Mutations in an antibody Fv designed against a bacterial nucleotidyltransferase domain

The target was a bacterial nucleotidyltransferase domain-containing protein, of which the sequence used may represent a single domain. Its site comprised a helical surface and an adjoining loop and strand, with a mixture of aromatic, aliphatic and charged side chains.

Target sequence: MIPTEDIQAICEWAQRYDLYSVYLFGSSLEELDDSNDIDIGVEGIPRSTFFELTGKLDWVLSKPVDVVDLDSNNPFAMVVRKYGRQIYGRVRGIS

Starting antibody Fv: VH: QVQLVESGGGLIQPGGSLRLSCAASGFTISSYPMSWVRQAPGKGLEWVSVIFISGSTNYADSVKGRFTISRDNSKNTLYLQMNSLRAEDTAVYYCARFDVDYGLFAYWGQGTLVTVSS VL: QSALTQPPSASGSPGQSVTISCTGTSSDMRRLYSVSWYQQHPGKAPKLMIYEDSNRASGVPDRFSGSKSGNTASLTVSGLQAEDEADYYCSSTLSRLRQVVFGGGTKLTVL

All complexes were modeled, and every binding outcome is a prediction drawn from them, not a measurement. The prefixes H: and L: mark the antibody's heavy and light chains, target residues carry no prefix, and numbering is sequential along each chain. Each round mutated the best design so far, called the reference, and was compared with it.

In the starting model, H:Pro33, H:Val50, H:Phe52, H:Phe98, L:Thr93 and L:Val100 surrounded Trp59. Salt bridges joined H:Asp101 to Arg16 and L:Glu52 to Lys56, while L:Arg96 and L:Arg98 reached toward the stretch from Asp58 to Asp66.

Round 1, with leucine in place of H:Phe52 and glutamate in place of H:Val100, was predicted to diminish binding. The phenylalanine had rested against Trp59, and the valine against Lys56 and Val60. The variant could not be placed reliably, but removing an aromatic ring and bringing a charge into a nonpolar contact were both plausible costs.

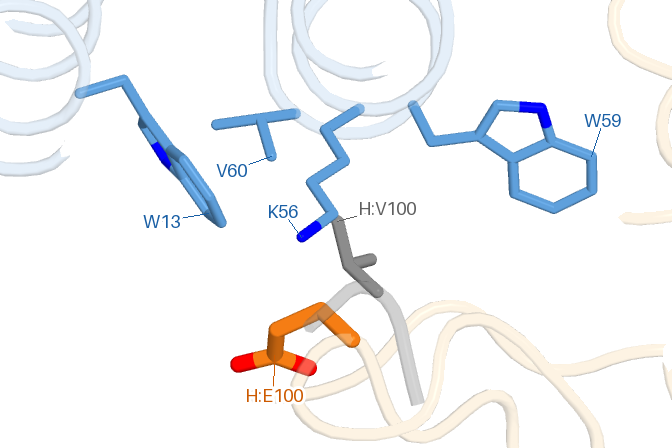
Glutamate in place of H:Val100, overlaid on the reference pose near Trp13, Lys56, Trp59 and Val60, with the old side chain gray, the new one orange and target residues blue. The close-ups each come from a single predicted structure, whose polar contacts are dashed; the discussion ignores those that don't recur across predictions.

Round 2 put asparagine in place of H:Ser56 and leucine in place of L:Val100, and the design ranked worse. The serine had only grazed Ser62, whereas the valine lay against Trp59. No dependable complex emerged. The longer leucine may have crowded the tryptophan, although it was not tested alone.

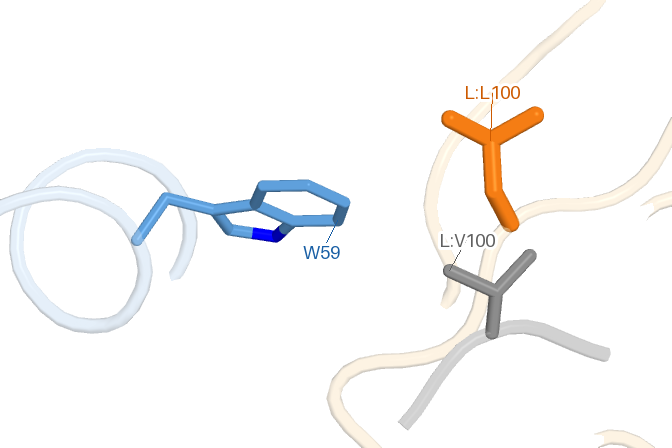
Leucine in place of L:Val100, beside Trp59.

In round 3, glutamate in place of H:Val100 and glycine in place of L:Arg31 gave weaker predicted binding. These mutations removed the valine that met Lys56 and Val60 and the arginine that lay along Phe51, and the new binding geometry was uncertain. Both designs with this glutamate had lost ground, suggesting that nearby Lys56 was not enough to make an acid suitable.

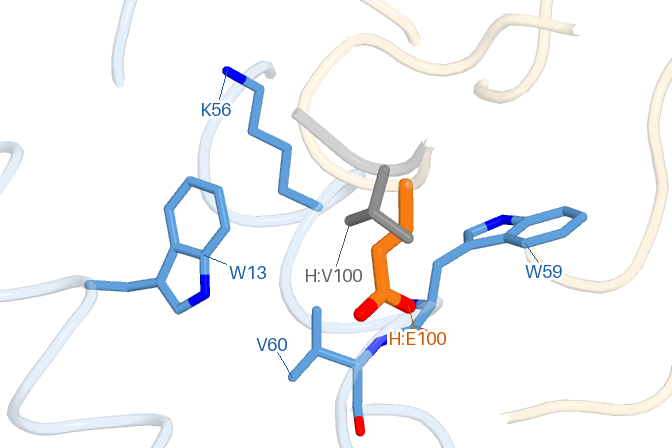
Glutamate in place of H:Val100, superimposed on the reference pose with Trp13, Lys56, Trp59 and Val60.

Round 4 combined isoleucine in place of H:Val100 with tyrosine in place of L:Arg96 and was predicted to be damaging. The arginine had formed salt bridges with Asp37 and Asp66 and a backbone hydrogen bond to Asp58. The new contacts could not be established. Tyrosine may have been too bulky beside the aspartates, or isoleucine too large against Lys56 and Val60.

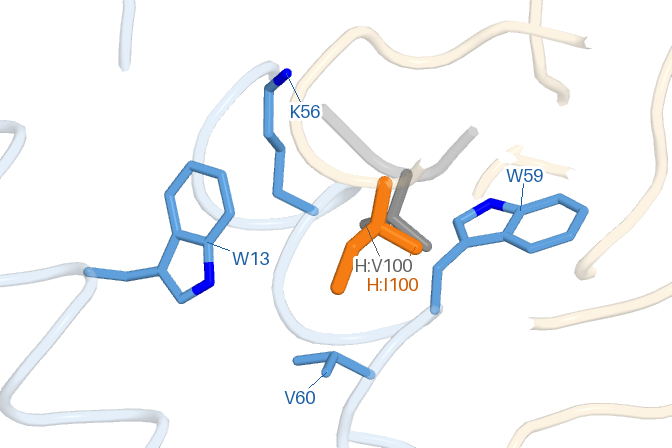
Isoleucine in place of H:Val100, near Trp13, Lys56, Trp59 and Val60.

With lysine in place of L:Arg96 and glycine in place of L:Arg98, round 5 ranked worse. L:Arg98 had hydrogen-bonded to the backbone of Asp58 and Leu61 while lying against Asp58, Lys63 and Pro64. No trustworthy arrangement was found. Lysine preserved the charge at its position, but glycine had no side chain to make those contacts, a likely part of the cost.

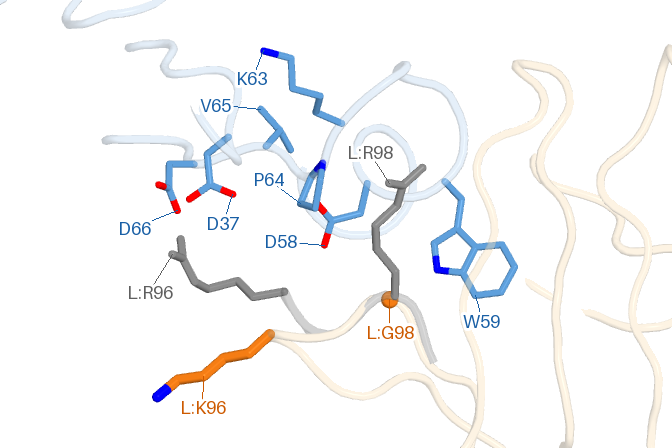
Lysine in place of L:Arg96 and glycine in place of L:Arg98, overlaid on the reference pose near Asp37, Asp58, Lys63, Pro64 and Asp66.

Round 6 introduced alanine in place of H:Leu104 and glutamine in place of L:Arg96, a pair predicted to boost binding. Glutamine gave up the salt bridges to Asp37 and Asp66, kept the backbone hydrogen bond to Asp58 and formed a hydrogen bond with Asp66. A neutral polar group therefore appeared sufficient there. Neither H:Leu104 nor its replacement touched the target consistently, so any contribution from that mutation was probably indirect. Both mutations entered the reference.

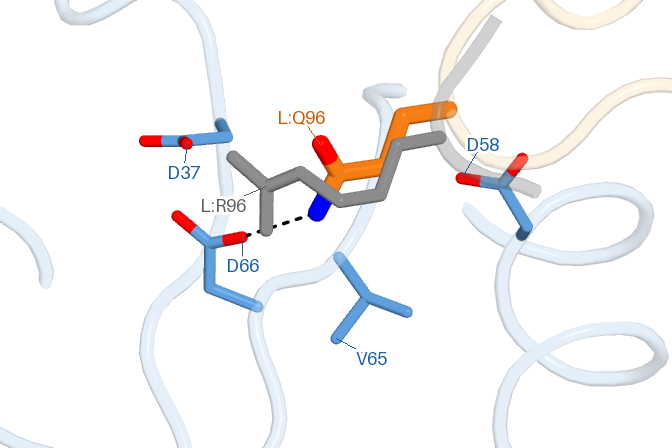
Glutamine in place of L:Arg96, with Asp37, Asp58, Val65 and Asp66.

In round 7, asparagine in place of H:Ser56 and glycine in place of L:Ser95 were predicted to be advantageous. The longer asparagine turned a marginal contact with Ser62 into a hydrogen bond to its backbone. Glycine, like the serine before it, only brushed Asp58, but neighboring L:Gln96 gained contact with Pro64, perhaps through added loop flexibility. Both mutations were kept. The same asparagine had appeared in round 2, which cast suspicion on its leucine partner there, although the reference had since changed.

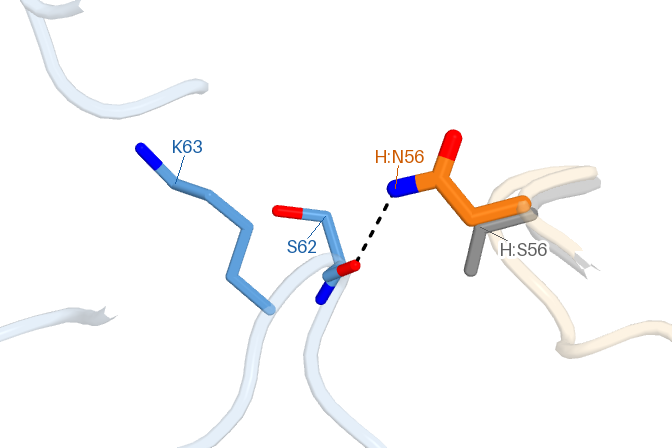
Asparagine in place of H:Ser56, beside Ser62 and Lys63.

Round 8 placed arginine in place of H:Gly103 and valine in place of L:Met29, and predicted binding was stronger. Where glycine had made no lasting contact, arginine lay against Glu52, Gly55 and Lys56. Its length plausibly extended the interface, and its charge may have suited Glu52, although no salt bridge was seen. Neither L:Met29 nor the valine engaged the target steadily. The pair was carried forward, with their separate contributions unresolved.

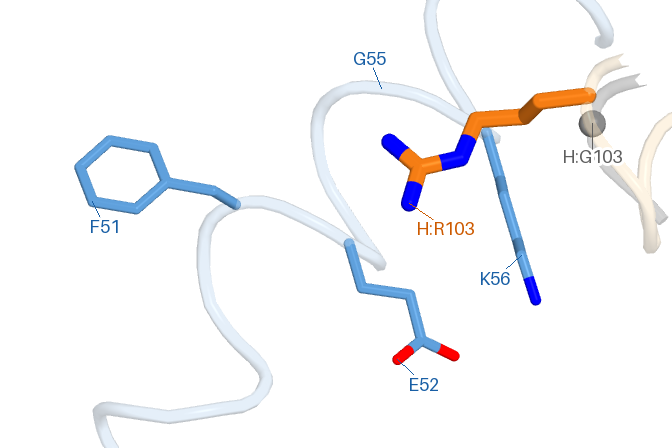
Arginine in place of H:Gly103, near Phe51, Glu52, Gly55 and Lys56.

Round 9, with phenylalanine in place of H:Ile29 and asparagine in place of L:Arg31, ranked far worse. Neither original residue had a stable target contact in the reference, where L:Arg31 no longer rested on Phe51, and the variant could not be positioned with confidence. The contacts did not explain the loss, though altered loop shapes were a possibility.

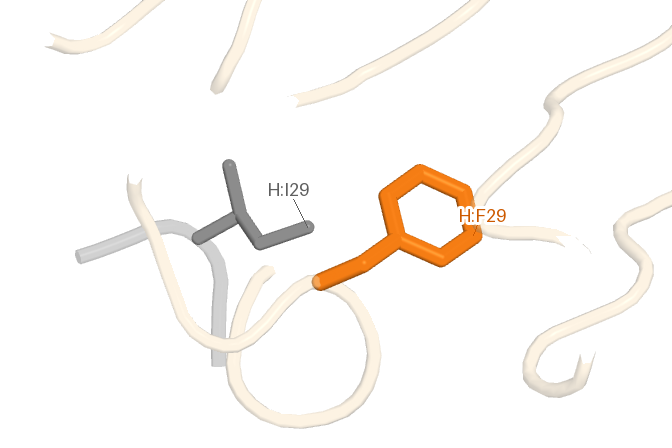
Phenylalanine in place of H:Ile29, with no target residue close enough to show.

In round 10, leucine in place of H:Phe98 and glutamate in place of L:Thr93 were predicted to diminish binding sharply. Both positions still touched Trp59, and glutamate added a hydrogen bond to it. Elsewhere, however, H:Arg103 lost its packing against Glu52, L:Tyr33 against Phe51 and L:Arg98 against Asp58. Changing the pocket's shape and charge seemed to have disturbed the wider interface.

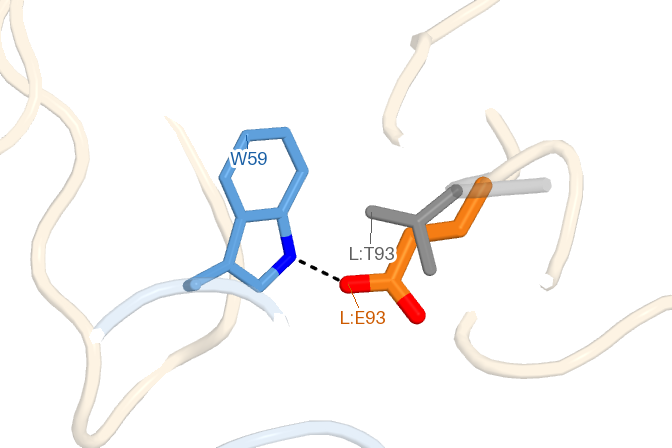
Glutamate in place of L:Thr93, beside Trp59.

Histidine in place of H:Arg103 and phenylalanine in place of L:Arg98 made predicted binding much weaker in round 11. H:Arg103 had spanned Glu52, Gly55 and Lys56, while L:Arg98 by then bonded to the backbone of Ser62 as well as Asp58 and Leu61. Modeling gave no reliable complex. Phenylalanine's side chain cannot donate such hydrogen bonds, and histidine is shorter and mostly neutral, so either could have contributed.

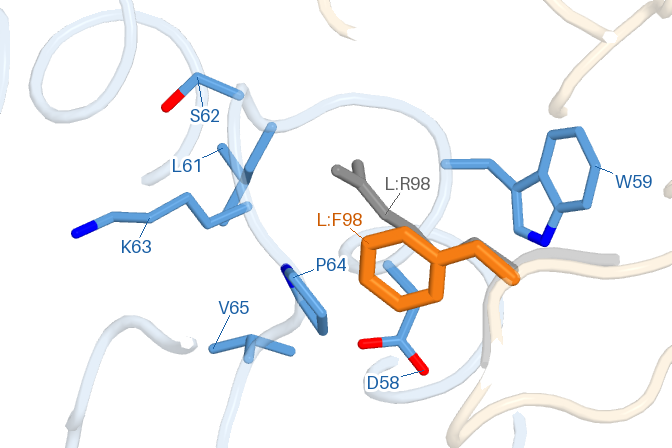
Phenylalanine in place of L:Arg98, overlaid on the reference pose near Asp58, Leu61, Ser62, Lys63 and Pro64.

Round 12 paired methionine in place of H:Val100 with glutamate in place of L:Tyr33 and was predicted to be highly damaging. In the reference, the valine touched Trp13, Lys56, Trp59 and Val60, of which methionine retained only Trp13 and Val60. Glutamate lost the tyrosine's contact with Phe51, and the packing of H:Arg103 against Glu52 and L:Arg98 against Asp58 also lapsed. A compact branched residue and an aromatic ring appeared to fit these surfaces better.

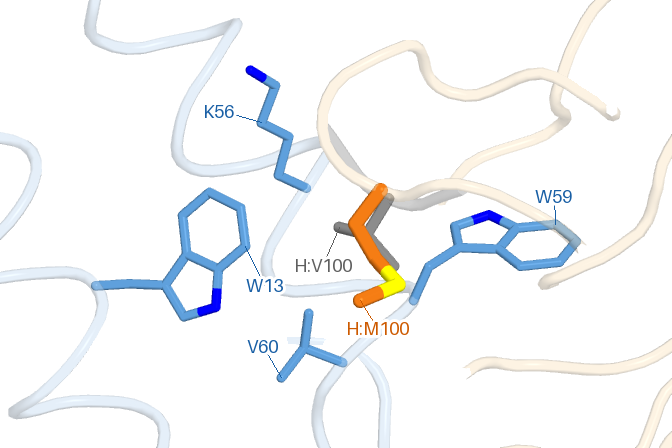
Methionine in place of H:Val100, with Trp13, Lys56, Trp59 and Val60.

Round 13 put leucine in place of H:Pro33 and phenylalanine in place of H:Val100, and the design ranked much worse. Both original residues had bordered Trp59, and the variant found no convincing placement. Two larger side chains may have left too little room for the tryptophan, and losing proline may also have loosened its loop.

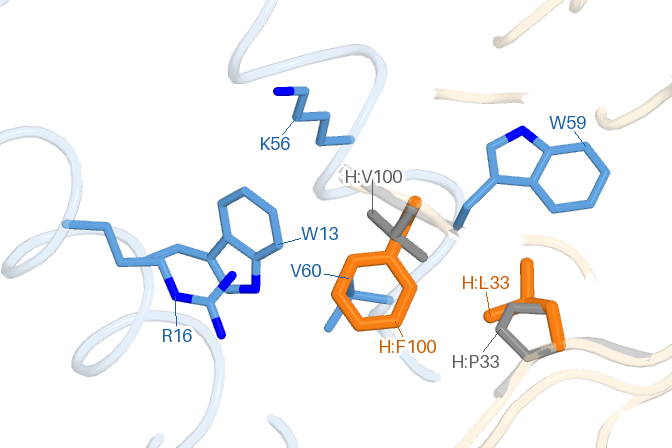
Leucine in place of H:Pro33 and phenylalanine in place of H:Val100, overlaid on the reference pose with Trp13, Arg16, Lys56, Trp59 and Val60.

With aspartate in place of L:Thr93 and glycine in place of L:Gln96, predicted binding was weaker in round 14. Aspartate stayed against Trp59 and added a hydrogen bond to it. Glutamine had touched Pro64 and bonded to Asp66 and the Val65 backbone, whereas glycine merely skimmed Asp58 and Pro64. Contacts of H:Val50 with Trp59, H:Arg103 with Glu52 and L:Tyr33 with Phe51 also disappeared. As in round 10, a new bond to Trp59 apparently failed to offset the accompanying losses.

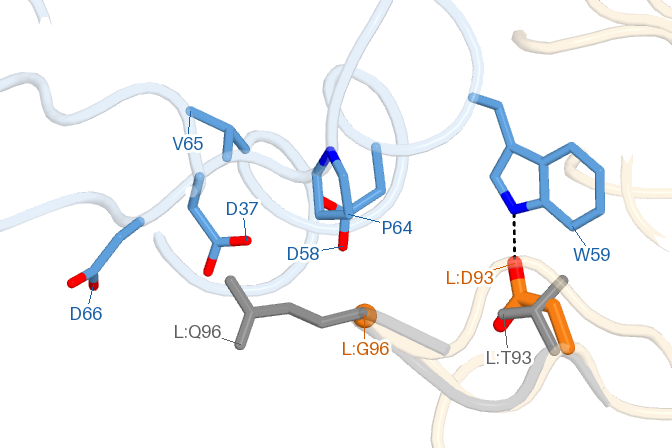
Aspartate in place of L:Thr93 and glycine in place of L:Gln96, near Asp37, Asp58, Trp59, Pro64, Val65 and Asp66.

In round 15, tyrosine in place of H:Arg103 and lysine in place of L:Arg98 were predicted to diminish binding greatly. Tyrosine met Trp13, Lys56, Trp59 and Val60, leaving Glu52 and Gly55, while lysine exchanged arginine's hydrogen bonds to the target backbone for a salt bridge with Asp58. The antibody shifted on the target. L:Tyr33 gained contact with Glu52, but H:Ser54 and H:Asn56 lost their interactions with Ser62, and H:Val100 parted from Lys56. Charge alone seemed unable to replace L:Arg98, although the tyrosine could also have driven the shift.

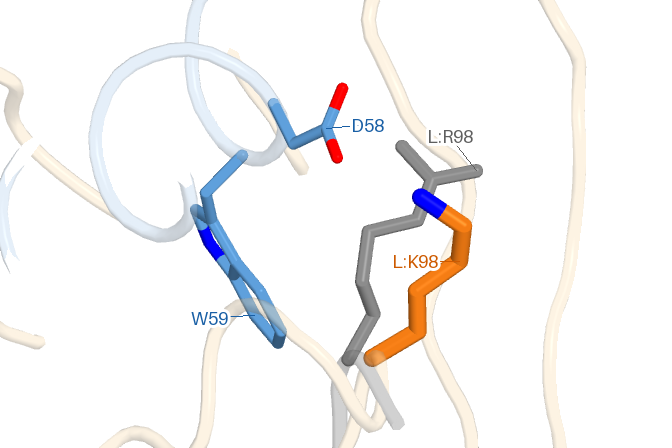
Lysine in place of L:Arg98, near Asp58 and Trp59, with the reference antibody overlaid on the new pose.

The best design overall was the reference established in round 8, which carried H:Asn56, H:Arg103, H:Ala104, L:Val29, L:Gly95 and L:Gln96. It ranked far better than the starting design, and its interface was predicted with moderate confidence.

Final antibody Fv: VH: QVQLVESGGGLIQPGGSLRLSCAASGFTISSYPMSWVRQAPGKGLEWVSVIFISGNTNYADSVKGRFTISRDNSKNTLYLQMNSLRAEDTAVYYCARFDVDYRAFAYWGQGTLVTVSS VL: QSALTQPPSASGSPGQSVTISCTGTSSDVRRLYSVSWYQQHPGKAPKLMIYEDSNRASGVPDRFSGSKSGNTASLTVSGLQAEDEADYYCSSTLGQLRQVVFGGGTKLTVL

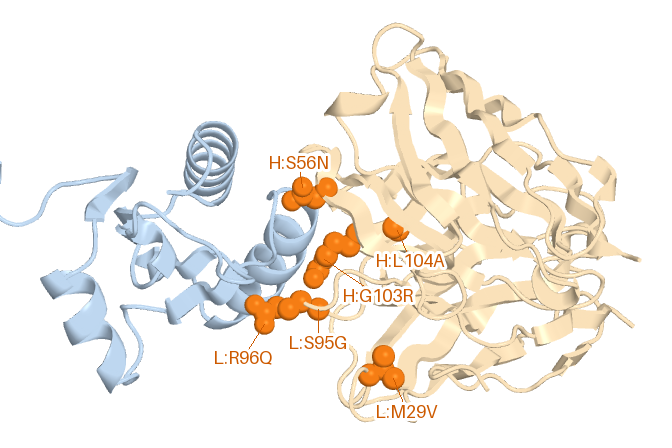
The whole final complex, with the target pale blue, the antibody pale orange and side chains that differ from the start as orange spheres.

Because mutations were always paired, preferences at single positions remain inferences. The predictions favored a snug, uncharged pocket for Trp59, built from the aromatic H:Phe52 and H:Phe98 and the compact H:Pro33, H:Val50, H:Val100, L:Thr93 and L:Val100. Along the target's loop and strand, they favored side chains able to hydrogen-bond to exposed backbone, namely L:Arg98 and the amides H:Asn56 and L:Gln96. On the helical surface, they favored the long H:Arg103 and the aromatic L:Tyr33, alongside the salt bridges of H:Asp101 and L:Glu52, which were never varied. They argued against enlarging or charging H:Val100, crowding Trp59 or placing acids beside it, replacing L:Arg98, and accepting one new polar bond at the expense of the surrounding packing.